# Minibinder substitutions against 2-amino-4-hydroxy-6-hydroxymethyldihydropteridine diphosphokinase from Cyanobacteriota

Target sequence: MNYSPVAIALGSNLGNSFQILAGALEMLDTTLGVRLEKRSSWYLSAPIGPPQPDYINGCAIASTELTPPQFLATLQHIEHQFGRIRTEHWGPRTLDLDLLLYGDLILDTPDLQIPHPRMGERAFVLVPLAEIAPDWVDPVSQLQIQELLKKVDSSGIVLSNDNSRLG

Starting binder: HETEEEREHRLRQMRAVERNIALFAGNAQEVRENEDPESPEAQEIIAEKEQTIAELEERLRQLEEEGQ

Predicted complex (target, then binder):
Amino acid sequence: MNYSPVAIALGSNLGNSFQILAGALEMLDTTLGVRLEKRSSWYLSAPIGPPQPDYINGCAIASTELTPPQFLATLQHIEHQFGRIRTEHWGPRTLDLDLLLYGDLILDTPDLQIPHPRMGERAFVLVPLAEIAPDWVDPVSQLQIQELLKKVDSSGIVLSNDNSRLG
Amino acid sequence: HETEEEREHRLRQMRAVERNIALFAGNAQEVRENEDPESPEAQEIIAEKEQTIAELEERLRQLEEEGQ
């Protein structure tokens, strides 16, 4: 079987965000043809609004035998399964999963863009991704993730104090 | 015949699937207790959680069979 390395970004709102994020990683790791290899610490996006953190971010590395469209569909299915945990008075989404990188593939179709077109602009992606894959080369820029990180303002991204075990 | 490391990983995966089954079962039960039982929106949420549980139960059976 041929396995490809993939990088994903995860995000969730406050509330039970850590339970949601942990559950999503566990669901990904237990999906046939997907194996979780690494996960980052959780990070808070701290400063734009009030001092309370509103969003938790992280990244993971998986290996997969799924094609890029099949892997994207898997991520979208997991997002849907977690998207309605409460009734109608909650926010519209509780989990975001983004496909960042698929090996060294460059793909630009209406439905799928790899690398993720906003990856290099987002400190809340690059900080956790550099923790677990600093040397991964972005095939578009030919820069390593750690080099991309130096080009963005990451001052608003702080390590979460709640980096306890899943579950 | 799987190695001990492979067995330990598979058992961790089975426990992870069981945790997610419990998560979605708890969510469905919370909706049953807190919403109008005749609400179409509540019934749809419960049905979605039950479908997810069924998918996870099938995955659990597959993991058990991999250890044979």

All structures and binding outcomes here are computer predictions, not measurements.

## 1. H9F/F24L

Which binds more strongly, H9F/F24L or the reference (the best design so far, here the starting binder)? The reference, by a wide predicted margin.

In the binder's first helix, F24 rests against target M27, Q81 and F82, whereas the smaller leucine reaches only F82. Binder H9 grazes target D29, and F9 lies against T30. Binder E55 also loses its hydrogen bonds to target H77 and Q81. Poorer packing at 24 may contribute, but neither substitution is tested alone.

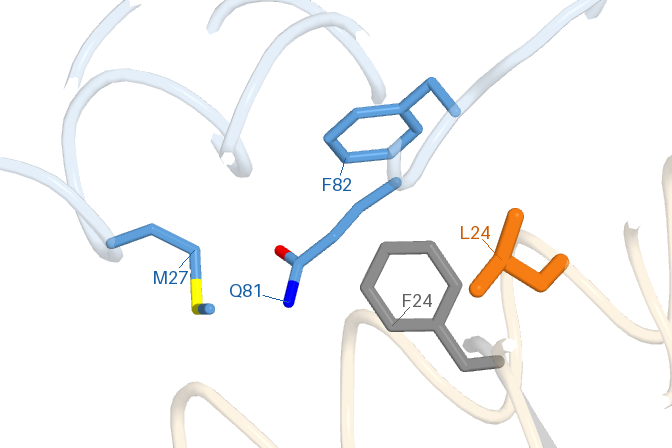
F24L beside target M27, Q81 and F82, with the old side chain gray, the new one orange and target residues blue. Only one of the repeated predictions is pictured each time, with dashes for its possible hydrogen bonds; some don't hold up in repeat predictions, and the text doesn't count them.

## 2. E35W/E48Q

How does E35W/E48Q bind compared with the reference? More weakly, the model predicts.

Binder loop residue E35 hydrogen-bonds to target T87, while tryptophan finds no steady partner. On the second helix, neutral Q48 trades a salt bridge with target R84 for a hydrogen bond to the H80 backbone. Binder E44 loses its bridge to R84 too, so lost charge pairing is a plausible cost.

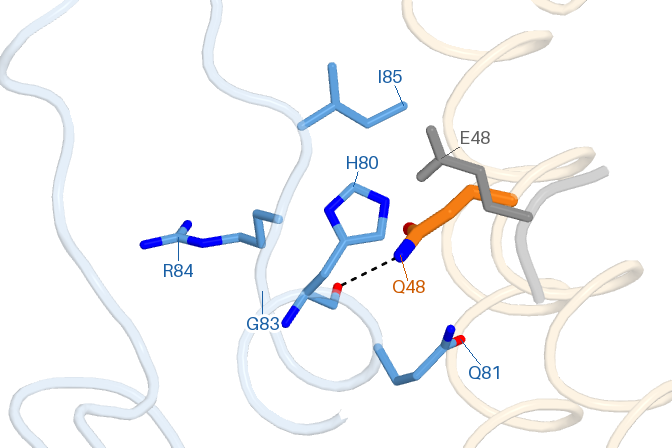
E48Q near target H80 and R84.

## 3. L23T/F24Y

What affinity change is expected for L23T/F24Y? A large decrease.

In the reference, binder L23 and F24 both press against target F82. The mutant has no reliable docking position, but both substitutions add a hydroxyl, which may suit this greasy patch poorly.

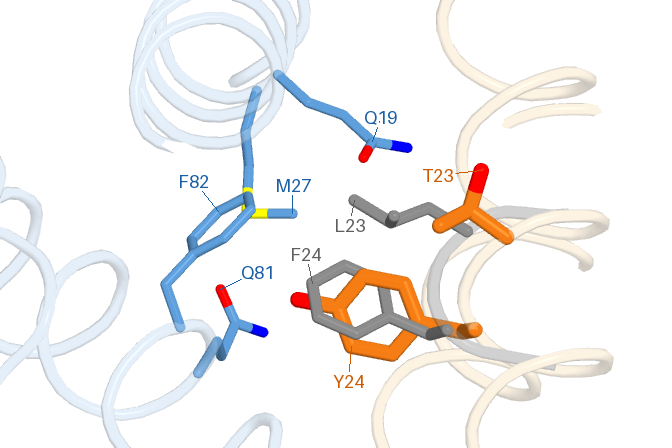
L23T/F24Y overlaid on the reference, near target Q19, M27, Q81 and F82.

## 4. E44I/E48A

How would binding shift with E44I/E48A? It is predicted to weaken.

Both binder glutamates form salt bridges with target R84, and neither replacement holds a steady contact. Minor gains elsewhere apparently cannot make up for leaving that arginine without its acidic partners.

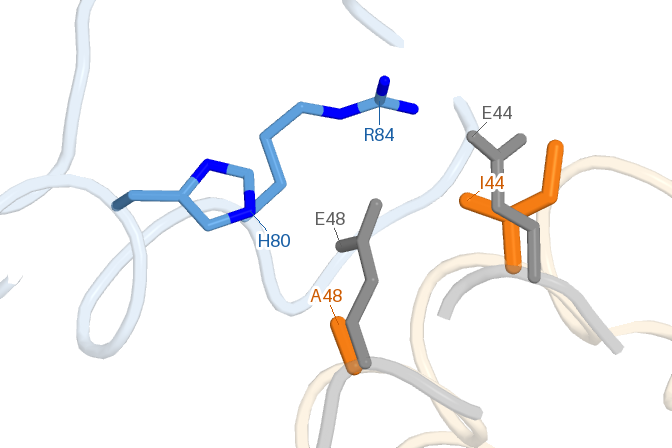
E44I/E48A near target H80 and R84.

## 5. A16I/F24M

Would A16I/F24M outcompete the reference? No, it is predicted to lose badly.

In the reference, binder A16 touches target E26, and F24 covers M27, Q81 and F82. The model cannot place the mutant confidently. Isoleucine's branching suits a helix less than alanine does, and methionine lacks a flat ring; either could matter.

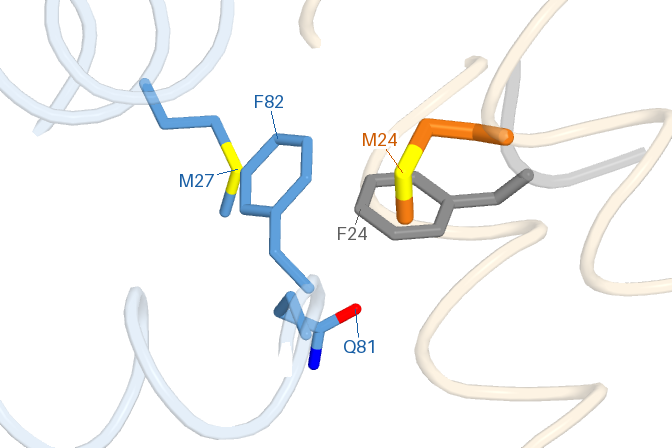
F24M beside target M27, Q81 and F82.

## 6. A16V/L23R

Should A16V/L23R raise or lower binding? Lower it sharply, according to the prediction.

The mutant's placement is uncertain. Arginine puts a charge where binder L23 meets target Q19 and F82, probably a poor match, though valine beside target E26 may share the blame.

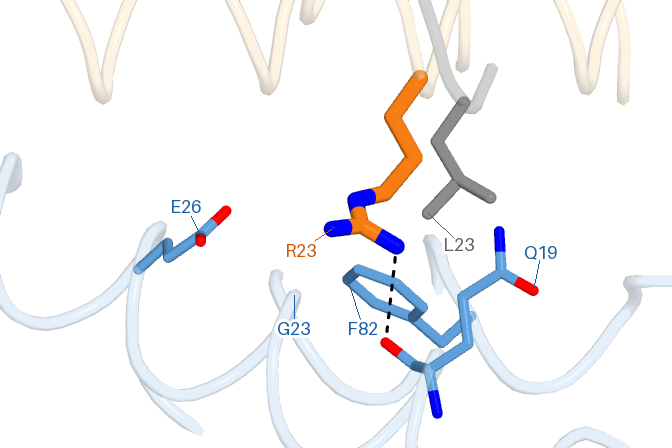
L23R near target Q19 and F82.

## 7. R19K/F24Y

Which ranks higher, R19K/F24Y or the reference? The reference is predicted to bind far more strongly.

Binder R19 forms a salt bridge with target E26. Lysine keeps the charge and tyrosine keeps F24's ring, yet no dependable complex emerges. These seemingly conservative substitutions cannot be separated here.

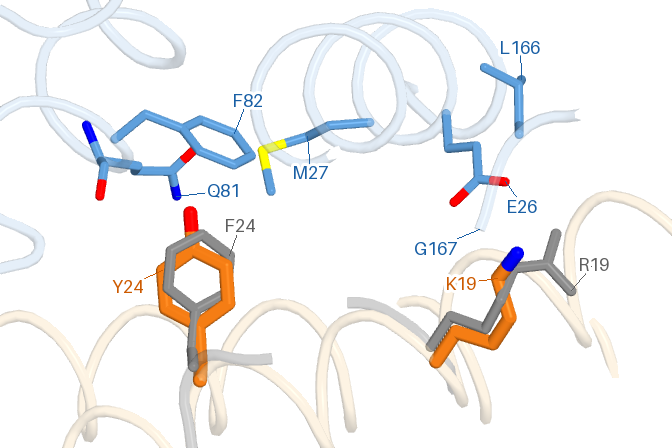
R19K/F24Y overlaid on the reference, near target E26, M27, Q81 and F82.

## 8. R19A/L23F

How does R19A/L23F compare with the reference? Its modelled binding is weaker.

Binder F23 keeps leucine's contacts with target Q19 and F82, while A19 gives up the salt bridge to E26. That loss is the likelier cause, though the larger ring could also contribute.

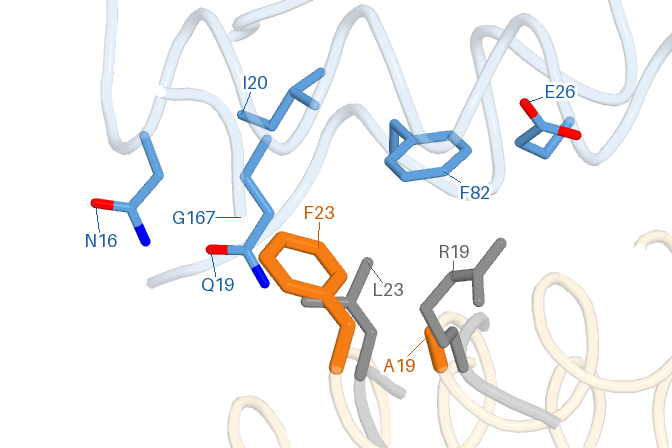
R19A/L23F near target Q19, E26 and F82.

## 9. E41Q/E55Y

What should E41Q/E55Y do to affinity? A steep drop is predicted.

On the binder's second helix, E41 only brushes target R84, whereas E55 hydrogen-bonds to H77 and Q81. A bulky tyrosine may disrupt that polar pairing, but the mutant's docking is too uncertain to tell.

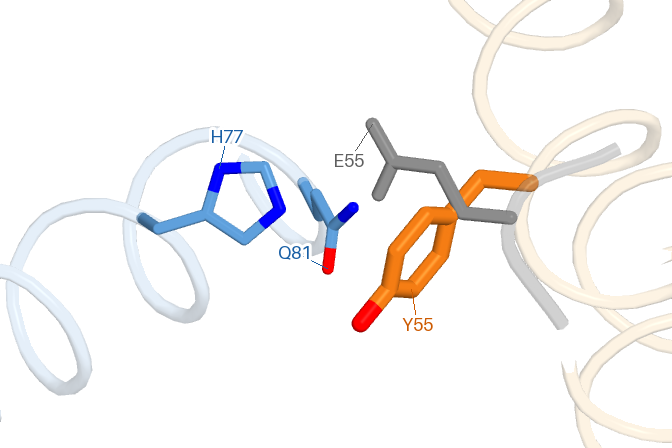
E55Y beside target H77 and Q81.

## 10. A16F/E66A

How would binding respond to A16F/E66A? It is predicted to strengthen, and this mutant becomes the reference.

Binder A16 touches only target E26, while phenylalanine spreads across E26, D29, T30, L166 and G167. Binder R12 also gains a salt bridge to target D29. Position 66 makes no steady contact either way, so the ring's broader coverage is the likelier explanation, although it is not isolated.

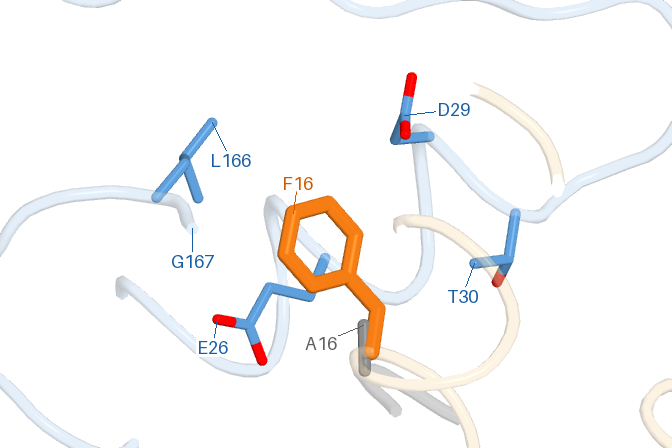
A16F beside target E26, D29, T30, L166 and G167.

## 11. R19K

Would R19K outcompete the reference? No, it is predicted to fall far behind.

This substitution alone leaves the binder without a convincing docking position. Arginine's broad, forked tip may pair with target E26 better than lysine's does. Yet the mutant carrying A19 loses that bridge and suffers less, so the contacts do not fully explain the drop.

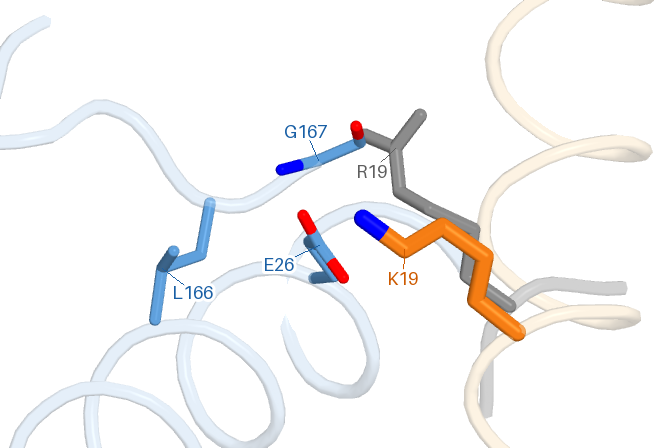
R19K near target E26, L166 and G167.

## 12. H9R/L56V

Is H9R/L56V expected to raise or lower binding? Lower it, and greatly.

In this reference, binder H9 lies against target R35, and L56 skims M27. The mutant cannot be placed reliably. Arginine could repel target R35, while the shorter valine may fall short of M27.

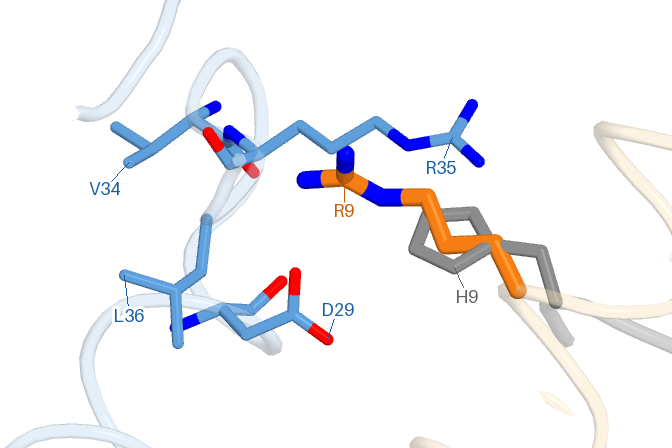
H9R overlaid on the reference, near target D29 and R35.

## 13. E30Y

Which binds more strongly, E30Y or the reference? Their predicted binding is about equal, so the reference stays.

Binder E30 has no steady partner. Tyrosine settles against target R86 and T87 and hydrogen-bonds to the T87 backbone, while nearby binder residues also engage R86. However, binder R12 loses its bridge to target D29, perhaps offsetting these gains.

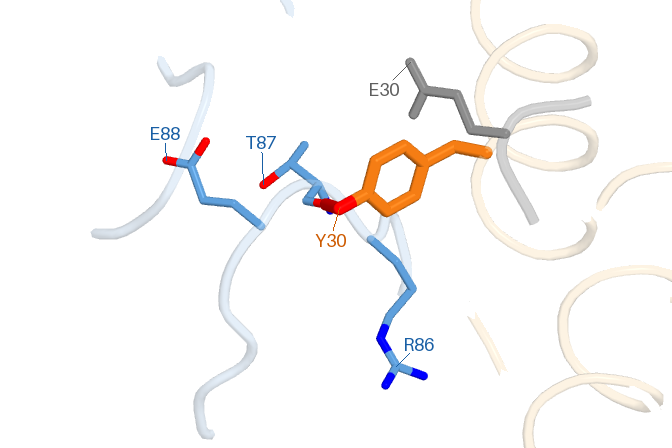
E30Y beside target R86, T87 and E88.

## 14. E41M/K49E

How does E41M/K49E bind relative to the reference? Much more weakly, in the model.

Binder E41 has no steady contact here, and K49 lightly touches target Q81, R84 and I85. No trustworthy complex emerges. Reversing the charge at 49 may crowd another acid beside binder E48, but these sparse contacts leave the cause open.

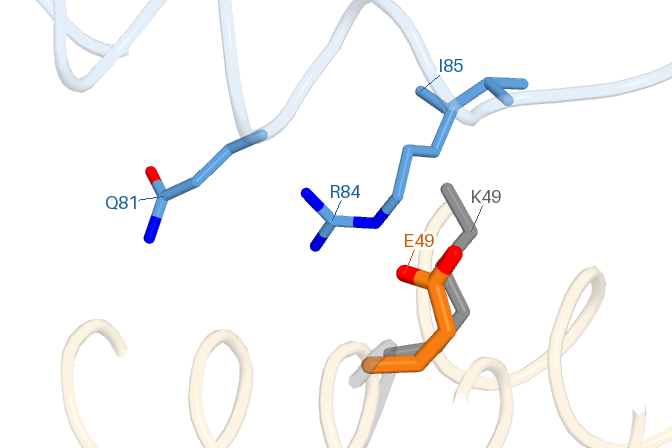
K49E near target Q81, R84 and I85.

## 15. V17A/A28I

What affinity change is expected for V17A/A28I? An increase, so both substitutions are carried forward.

Shrinking binder V17 loosens its contact with target T30, and position 28 has no steady partner before or after. Meanwhile, binder Q13 gains a backbone hydrogen bond to T30, and L56 regains contact with target M27. The helices may seat better, an indirect effect that cannot be assigned to either substitution.

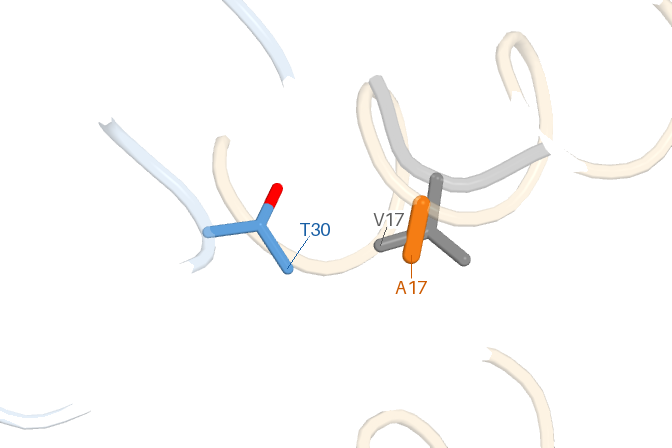
V17A beside target T30.

## 16. H9R

How would binding shift with H9R alone? It is predicted to weaken greatly.

Binder H9 hydrogen-bonds to target D29 and leans on R35. Arginine still touches R35 but loses the hydrogen bond and brings like charges together. Binder R12 also loses its hydrogen bond to the target L36 backbone. Repulsion and lost bonds plausibly explain the drop.

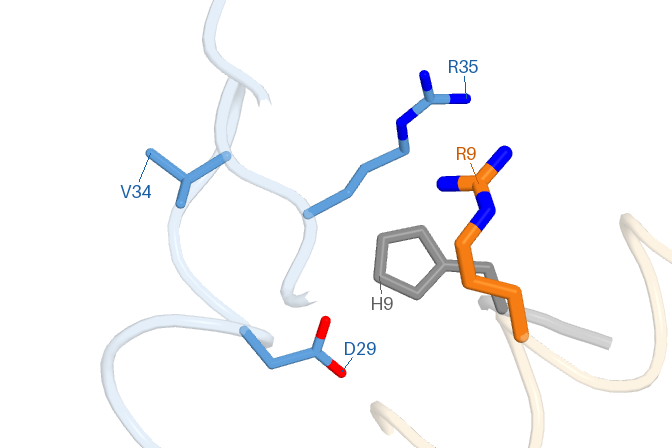
H9R near target D29, V34 and R35.

## 17. K49H

Would K49H outcompete the reference? Yes, the model predicts so, and it becomes the new reference.

Binder K49 hydrogen-bonds to the target Q81 backbone, whereas histidine nestles against R84 and I85. Binder L23 now reaches target I85 and E41 pairs with R86, though F24 leaves M27. A compact, largely neutral ring probably suits this arginine-rich stretch better than another positive charge.

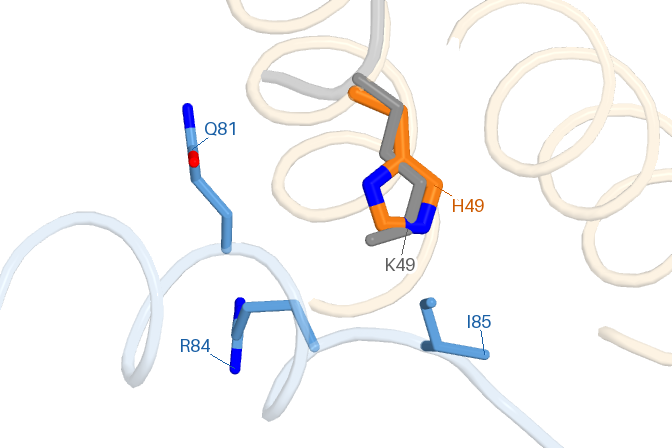
K49H beside target Q81, R84 and I85.

## 18. N20K/E48Q

Should N20K/E48Q raise or lower binding? Lower it severely, the prediction suggests.

Binder N20 fits against target G23 and M27, hydrogen-bonding to the G23 backbone, while E48 engages H80 and R84. The mutant's docking is unresolved. Lysine may be too long for that close approach, and glutamine cannot form the salt bridge.

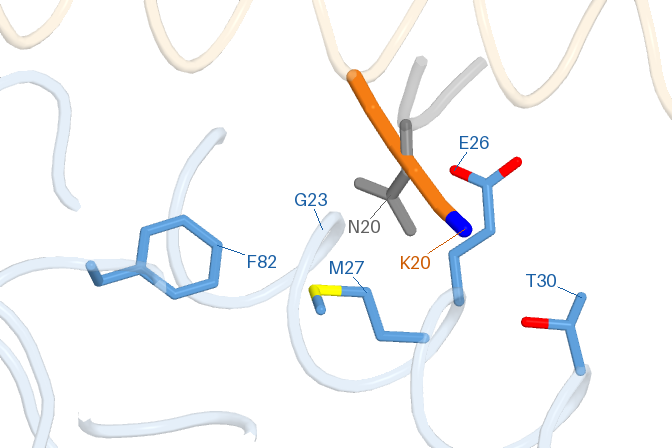
N20K near target G23 and M27.

## What this target wants from a binder

The best design carries A16F/V17A/A28I/K49H/E66A and is predicted to bind far better than the starting binder.

Final sequence: HETEEEREHRLRQMRFAERNIALFAGNIQEVRENEDPESPEAQEIIAEHEQTIAELEERLRQLEEAGQ

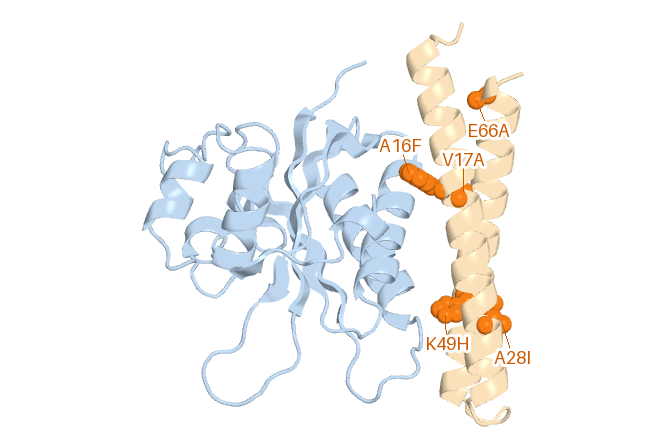
The final complex, with the target pale blue, the binder pale orange and substituted side chains as orange spheres.

On the binder's first helix, the predictions favor hydrophobic L23 and F24 against target F82 and I85, an aromatic ring at 16 over target E26 and D29, and compact N20 beside target G23. Binder R19 pairs with target E26, and binder H9 and R12 with D29. Alanine at 17 is favored together with isoleucine at 28.

On the binder's loop and second helix, they favor acids facing the target's arginines: E44 and E48 for R84, and E35 and E41 for R86. Histidine at 49 fits against target R84 and I85, while binder E55 hydrogen-bonds to target H77 and Q81.

The clearest substitutions to avoid are arginine at 9 and lysine at 19, each predicted to be very costly alone. The models also disfavor replacing F24, making 23 polar or removing the acids facing target R84, although that evidence comes from paired substitutions.